The target is a CopZ zinc binding domain-containing protein from Pseudomonadota.

Target sequence: MSTTTILHHIKEPWSWEENQQAYYFCDDPNCEVVYFGQDNTTIKASEVRTGVGIKEKNQNAMLCYCFGVSFSAAEENPEIKQFVTEKTRGGICACEYRNPSGKCCLKDFPK

Starting minibinder: SAWQRAVFVFLPQLERMGDEDWDRIPFNDLRFYLAYFERYQRVNGDDSPALLRTIARLRREIAAQQ

Predicted complex (target, then binder):
């Protein structure tokens, strides 16, 4: 994943020393690790400023970090997906780094 | 450094945003960007118009939500 994404979500990006290695997002909802490198260094939830949605385990969890849209809001307002889609196509939604996972949120929207 | 180079990702994205997009940025993100860009300005002595406009916009948005 991009280190730009990591820099966007840690409390002190100016203090973080990037090493030349791959970095990964931890998607285990029960794990305190959010990011880790190939050398097994970790960045834990205490070093991350963002509420990471998969670790929060509720419908108030964040779905779209660019515009602060929760899963519950997306379910209640079906027009929100089209709004986010249009903004993503226009280059306004930067899910690649504003989402802590570095992945686009659109596929996770309810149908 | 990596955090300084990331300004060239964050700053242009914010500059593409219209007023309705700014209204939806989470407050925690607004505070993050302000601290980030103010530190960048201080460390690099950067007074470019784009950076100054964005810092000013961030200050207004934060004040409006307090």
């Amino acid at each position: 994943m991009s280190t730009t994404t990591i820099l966007h979500h840690i409390k002190e990006p100016w203090s973080w020393e990037e090493n030349q290695q791959a970095y990964y997002f931890c998607d285990d909802p029960n794990c305190e690790v959010v990011y880790f490198g190939q050398d097994n260094t970790t960045i834990k939830a205490s070093e991350v400023r963002t509420g990471v949605g998969i670790k929060e385990k509720n419908q108030n969890a964040m779905l779209c970090y660019c515009f602060g849209v929760s899963f519950s809001a997306a379910e209640e307002n079906p027009e929100i997906k089209q709004f986010v889609t249009e903004k993503t196509r226009g280059g306004i939604c930067a899910c690649e780094y504003r989402n802590p996972s570095g992945k686009c949120c659109l596929k996770d929207f309810p149908k | 450094s990596a955090w300084q180079r990331a300004v060239f990702v964050f700053l242009p994205q914010l500059e593409r945003m219209g007023d309705e997009d700014w209204d939806r940025i989470p407050f925690n993100d607004l505070r993050f960007y302000l601290a980030y860009f103010e530190r960048y300005q201080r460390v690099n002595g950067d007074d470019s118009p784009a950076l100054l406009r964005t810092i000013a916009r961030l200050r207004r948005e934060i004040a409006a939500q307090q």

Nothing here has been measured: the structures and all effects on binding are computed predictions.

Trial 1 makes p.Ala2Ser and p.Gln13Asn in the binder's first helix. Ala2 rests against target Glu18, while Gln13 hydrogen-bonds to the target's Ile92 backbone and contacts Ala94 and Tyr97. The variant is predicted to bind more strongly and becomes the reference. Ser2 hydrogen-bonds to Glu18, and Asn13 to Tyr97, Arg98 and the Gly91 and Ile92 backbone. These bonds probably outweigh binder Asp29's lost salt bridge to Arg98.

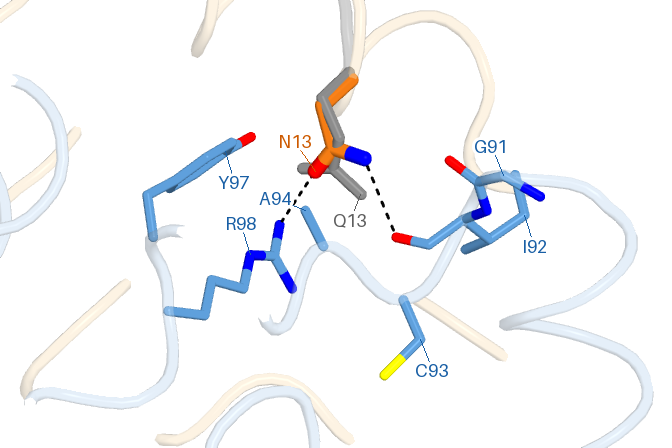
p.Gln13Asn near Gly91, Ile92, Tyr97 and Arg98, with the old side chain gray, the new one orange and target residues blue. The close-ups each come from a single predicted structure, whose polar contacts are dashed; only those that persist from model to model count as bonds in the text.

Trial 2 combines p.Ser2Ala, p.Phe8Leu, p.Trp22Tyr and p.Asn28Asp. Ser2 bonds to target Glu18 and Asn28 to the target's Arg49 backbone; the other two lack steady contacts. The modelled interaction is undermined. Both hydrogen bonds disappear, a plausible cause, although binder Arg5 picks up a salt bridge to Glu18.

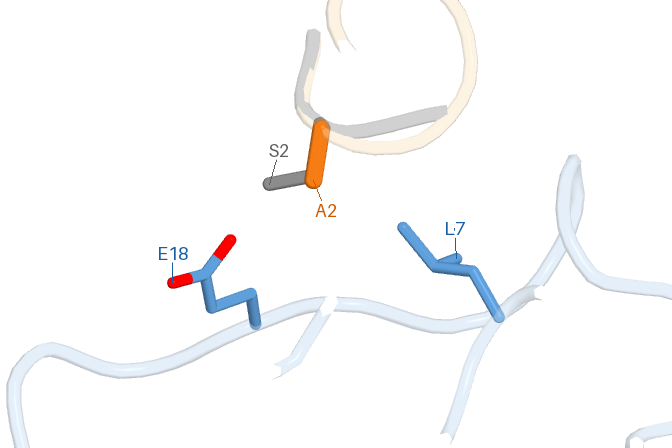
p.Ser2Ala beside target Leu7 and Glu18.

Trial 3 tries p.Phe32Ile and p.Arg39Lys in helix 3, where Phe32 lies against target His8, Pro13 and Arg49, and Arg39 against Trp14. Introducing them is expected to lower binding. Lys39 still meets Trp14, but Ile32 retains only Arg49, suggesting that a smaller, branched side chain cannot cover the ring's patch.

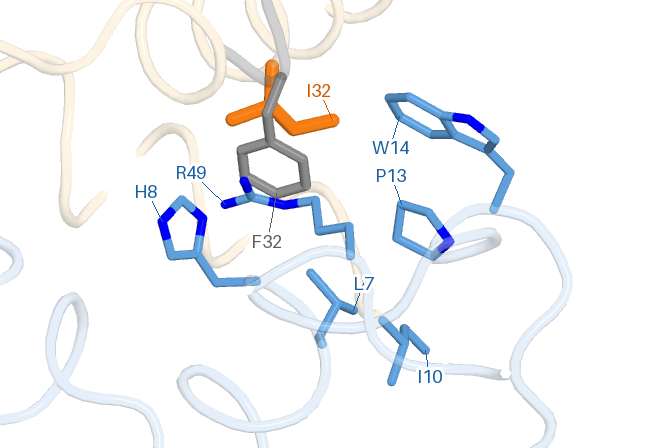
p.Phe32Ile among target His8, Pro13 and Arg49.

Trial 4 pairs p.Glu20Val, at a salt bridge with target Lys87, and p.Phe32His, at that same patch. The prediction is a far poorer binder than the reference. It cannot be placed reliably on the target, so there are no contacts to interpret. Losing the charge or making the ring polar could be responsible.

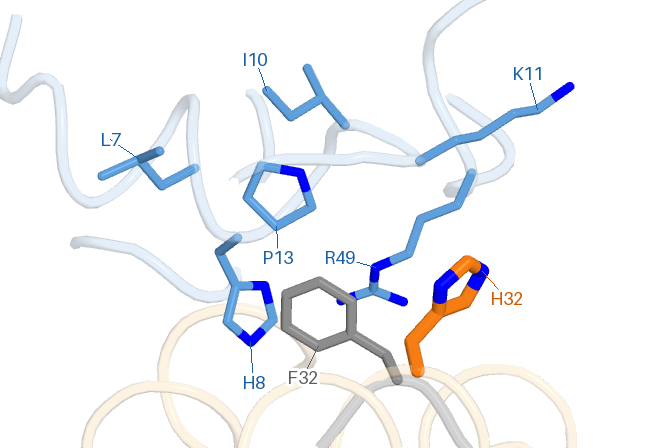
p.Phe32His overlaid on the earlier design's pose, near target His8, Pro13 and Arg49.

Trial 5 makes p.Arg24Val and p.Ala35Lys. Arg24, in helix 2, lies against target Phe67 and Phe83, and Ala35 grazes Trp14. Relative to the reference, predicted affinity falls. Lys35 settles against Trp14, but Val24 misses Phe83, probably for lack of length, and binder Asn13 loses its bond to Ile92.

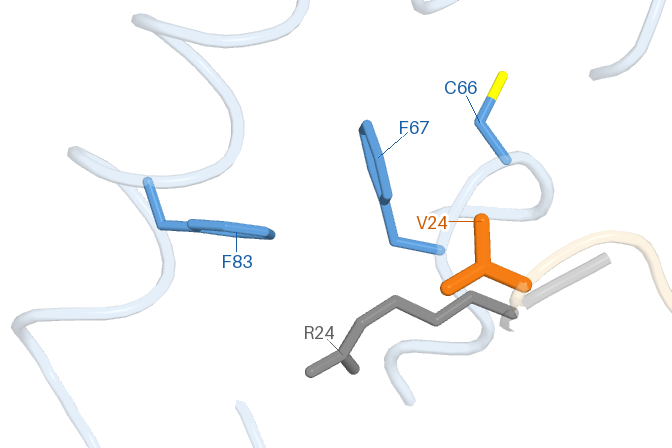
p.Arg24Val beside target Phe67 and Phe83.

Trial 6 brings p.Arg16Lys, p.Arg24Trp, p.Phe32Leu and p.Arg39Asn. Arg16 bonds to the target's Gly91 backbone, and the others hold the contacts described above. Here, computed binding gets worse. Trp24 and Asn39 keep their partners, but Lys16 drops the Gly91 bond and Leu32 misses target Pro13, so those two are the likelier causes.

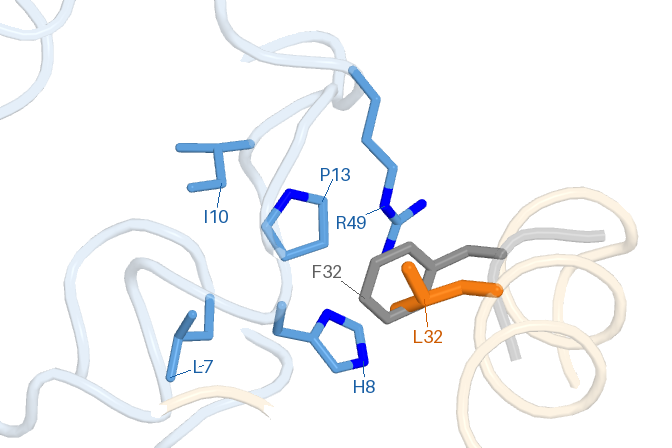
p.Phe32Leu among target His8, Pro13 and Arg49.

Trial 7 combines p.Phe10Ala, p.Asn13Ser, p.Asn28Gly and p.Phe32Tyr. Phe10 covers target Thr4, His8 and Tyr97, Asn13 and Asn28 supply hydrogen bonds, and Phe32 fills its patch. This variant's modelled hold is far weaker than the reference's. Tyr32 keeps the patch and adds a bond to the target's Leu7 backbone. However, Ala10 retains only Tyr97, and Ser13 and Gly28 make no hydrogen bonds, so the shortened side chains probably account for the drop.

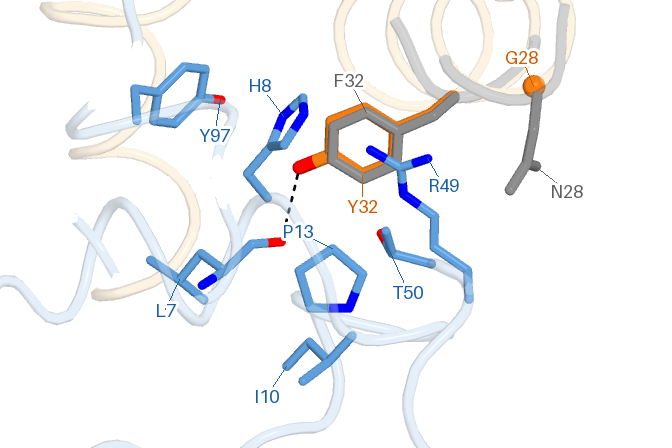
p.Phe32Tyr and p.Asn28Gly near target Leu7, His8, Pro13 and Arg49.

Trial 8 tests p.Asn13Gln and p.Tyr33Phe. Asn13 bonds to target Gly91, Ile92, Tyr97 and Arg98, and Tyr33 to His8 and Arg98. The predicted interaction is essentially undisturbed, and the reference stays. Gln13 keeps the backbone bonds and Phe33 lies against His8 and Arg98. Binder Asp29 regains its Arg98 salt bridge, perhaps offsetting the lost side-chain bonds.

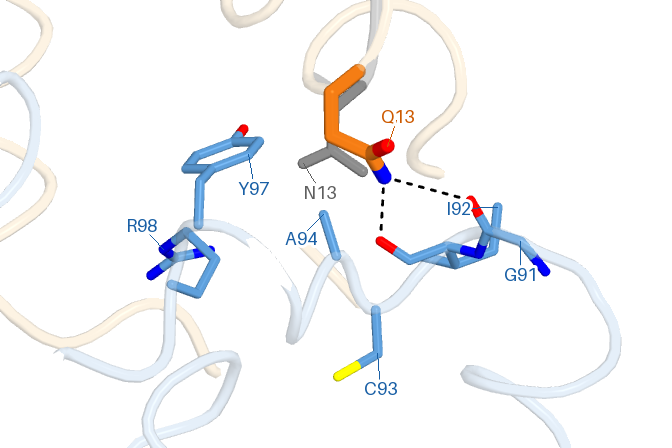
p.Asn13Gln near target Gly91, Ile92, Ala94 and Tyr97.

Trial 9 makes p.Val7Phe, p.Asn13Gln, p.Met17Glu and p.Asn28Asp. Val7 has no stable contact, loop residue Met17 brushes target Phe67, Ile92 and Arg98, and both asparagines bond to target backbone. Introducing these should lower binding, by the prediction. Glu17 forms a salt bridge with Arg98, but positions 13 and 28 lose their hydrogen bonds. Since Gln13 could bond in trial 8, its surroundings seem to matter.

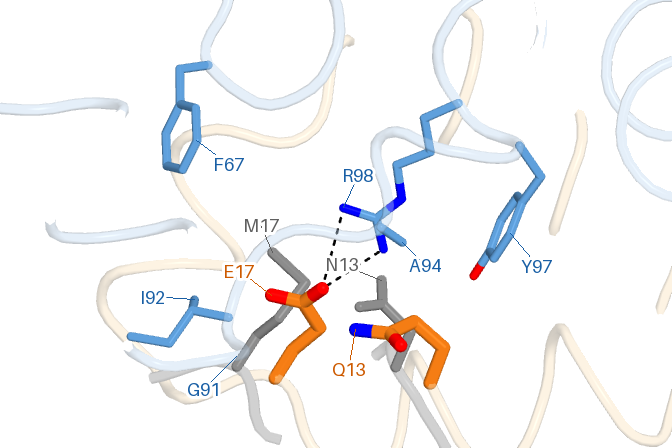
p.Asn13Gln and p.Met17Glu near target Ile92, Tyr97 and Arg98.

Trial 10 pairs p.Ala6Leu and p.Phe10Tyr. Ala6 skims target Thr4 and Leu7, while Phe10 covers Thr4, His8 and Tyr97. The result is expected to be a poorer binder. Leu6 and Tyr10 both engage His8, Tyr10 through a hydrogen bond, while binder Phe32 loses contact with it and Tyr33 loses its bond. The newcomers may be crowding out existing partners.

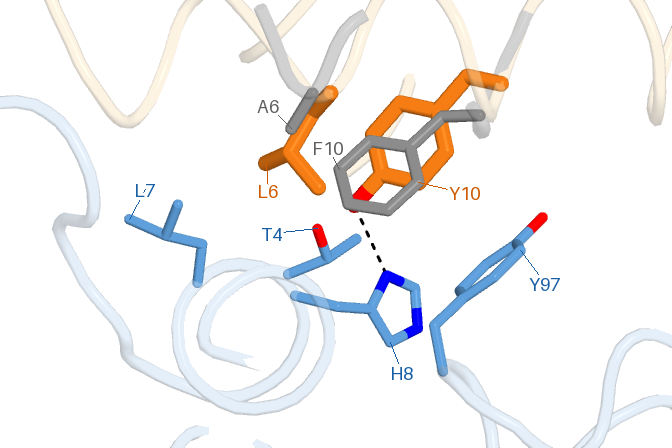
p.Phe10Tyr and p.Ala6Leu beside target Thr4, Leu7, His8 and Tyr97.

Trial 11 tries p.Ile25Ala and p.Arg39Glu, whose original side chains graze target Cys66 and lean on Trp14, respectively. Against the reference, computed affinity drops. Glu39 still meets Trp14, but Ala25 has no steady contact and binder Asp21 loses its salt bridge to target Lys87. Trimming the loop residue may loosen the neighbouring helix.

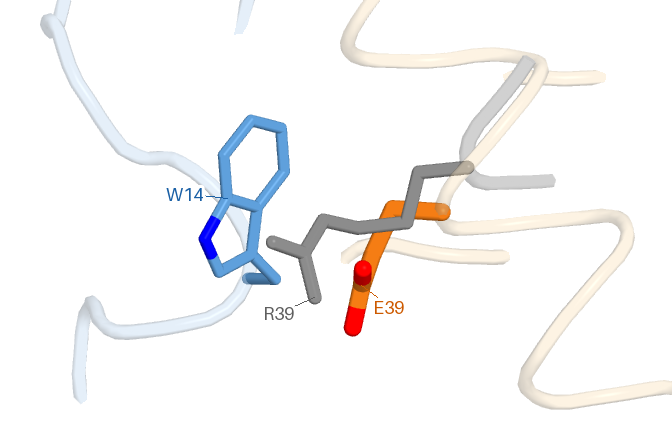
p.Arg39Glu beside target Trp14.

Trial 12 makes p.Arg5Glu, p.Trp22Tyr, p.Ile25Leu and p.Gln65Leu. Only Ile25 contacts the target, lightly, at Cys66. This time predicted binding gets better, and the variant becomes the reference. Leu25 brushes Cys66 and Arg98, and the others still have no steady partner, so the contacts do not explain the gain.

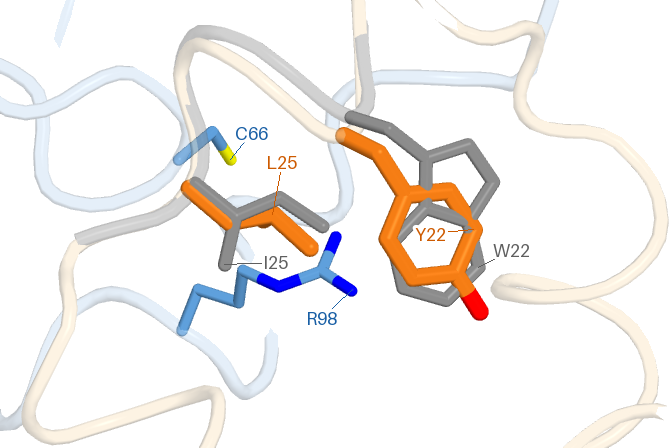
p.Ile25Leu and p.Trp22Tyr, shown with target Cys66 and Arg98.

Trial 13 revisits p.Ser2Ala and p.Asn28Asp, at the hydrogen bonds to target Glu18 and the Arg49 backbone. The variant's modelled binding is weaker than the new reference's. Asp28 substitutes a salt bridge with Arg49, whereas Ala2 only grazes Leu7 and Glu18, leaving that loss uncompensated.

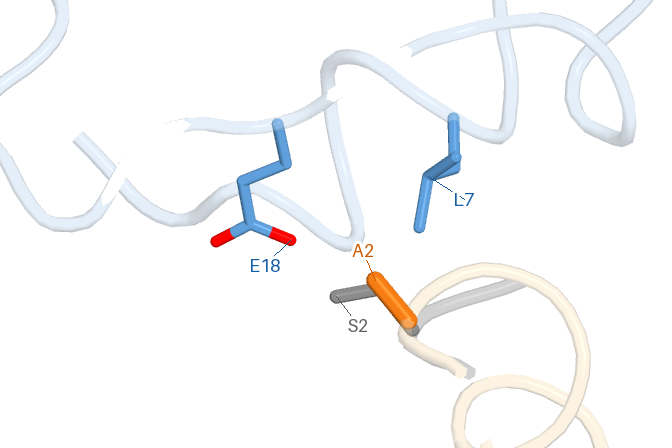
p.Ser2Ala beside target Leu7 and Glu18.

Trial 14 pairs p.Asn28Asp with p.Ile55Leu. Asn28 bonds to target Arg49, while Ile55, in helix 4, has no steady contact. The computed interaction is about unchanged, and the reference stays. Asp28 again forms the salt bridge, apparently a fair exchange, which points to Ala2 as the liability in trial 13.

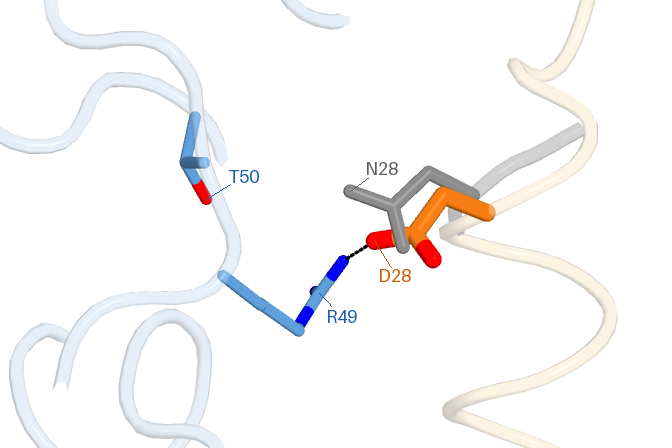
p.Asn28Asp beside target Arg49 and Thr50.

Trial 15 makes p.Tyr36Phe and p.Arg39Phe, at residues resting against target Pro13 and Trp14, respectively. Introducing them is predicted to lower binding. Both phenylalanines keep those partners, so the contacts offer no clear reason.

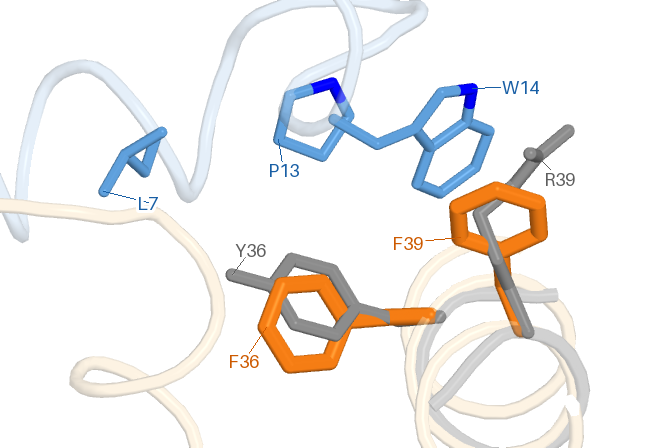
p.Tyr36Phe and p.Arg39Phe near target Pro13 and Trp14.

Trial 16 combines p.Asn13Lys and p.Pro26Glu. Asn13 holds its hydrogen-bond network, and loop residue Pro26 skims target Tyr65, Cys66 and Gly68. This is expected to be a far poorer binder. Lys13 lies against Ala94 and Tyr97 without bonding, Glu26 has no steady contact, and binder Asp21 loses its Lys87 salt bridge. A positive charge near Arg98 and a floppier loop could both contribute.

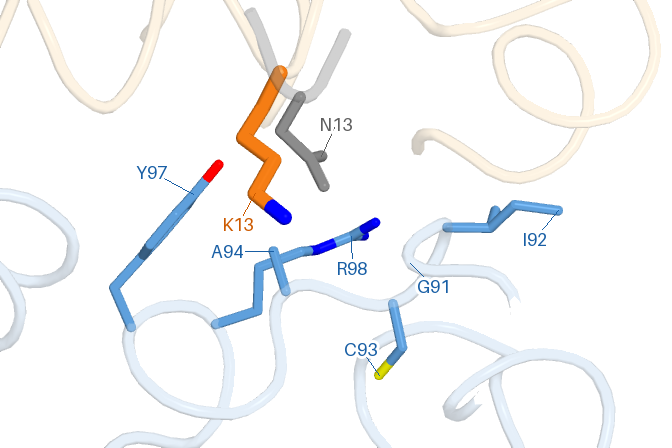
p.Asn13Lys near target Gly91, Ile92, Tyr97 and Arg98.

Trial 17 makes p.Ser2Ala, p.Glu5Arg, p.Phe8Pro and p.Leu25Ile. Ser2 bonds to target Glu18, Leu25 brushes Cys66 and Arg98, and the others lack steady contacts. Predicted affinity falls below the reference. Arg5 forms a salt bridge with Glu18, but the serine's bond is gone and binder Asn13 loses its bond to Gly91. Proline may also distort helix 1.

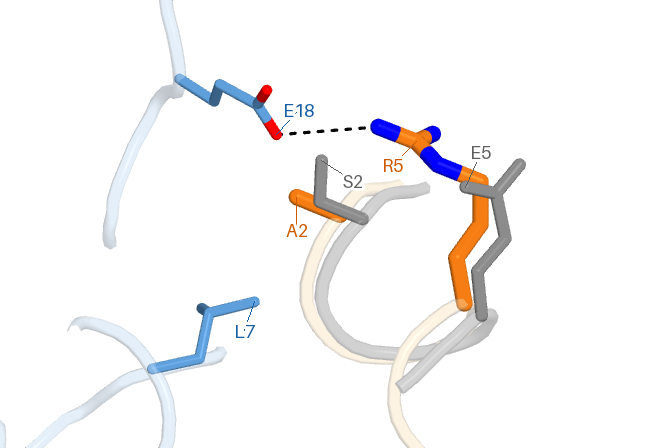
p.Ser2Ala and p.Glu5Arg near target Leu7 and Glu18.

The best design is therefore the trial 12 variant, carrying p.Ala2Ser, p.Arg5Glu, p.Gln13Asn, p.Trp22Tyr, p.Ile25Leu and p.Gln65Leu. It is predicted to bind far better than the start, with a confidently modelled interface.

Final sequence: SSWQEAVFVFLPNLERMGDEDYDRLPFNDLRFYLAYFERYQRVNGDDSPALLRTIARLRREIAALQ

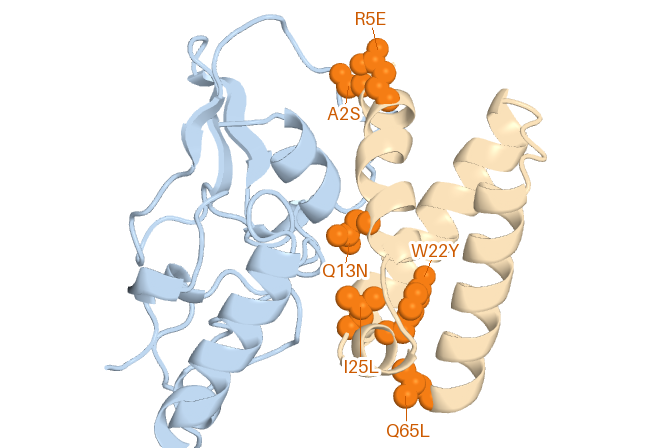
The final complex, with the target pale blue, the binder pale orange and side chains that differ from the start as orange spheres.

The predictions favor a binder that combines aromatic packing with well-placed polar groups, although no mutation was tested alone. For packing, they favor Phe10 against target Thr4, His8 and Tyr97, Phe32 across His8, Pro13 and Arg49, and a long side chain like Arg24 reaching Phe67 and Phe83. Binder Trp3, Tyr36 and Arg39 cover target Pro13 and Trp14.

For polar contacts, they favor Ser2 facing target Glu18, an amide at position 13 and Arg16 bonding to the Gly91–Ile92 backbone, and acidic Asp21 and Asp29 opposite Lys87 and Arg49. Position 28 can accept Asn or Asp, and position 33 Tyr or Phe. The changes to avoid, on these predictions, are shrinking the packing residues, crowding target His8, removing the Ser2 hydroxyl and replacing the amide at position 13, even when a new contact appears elsewhere.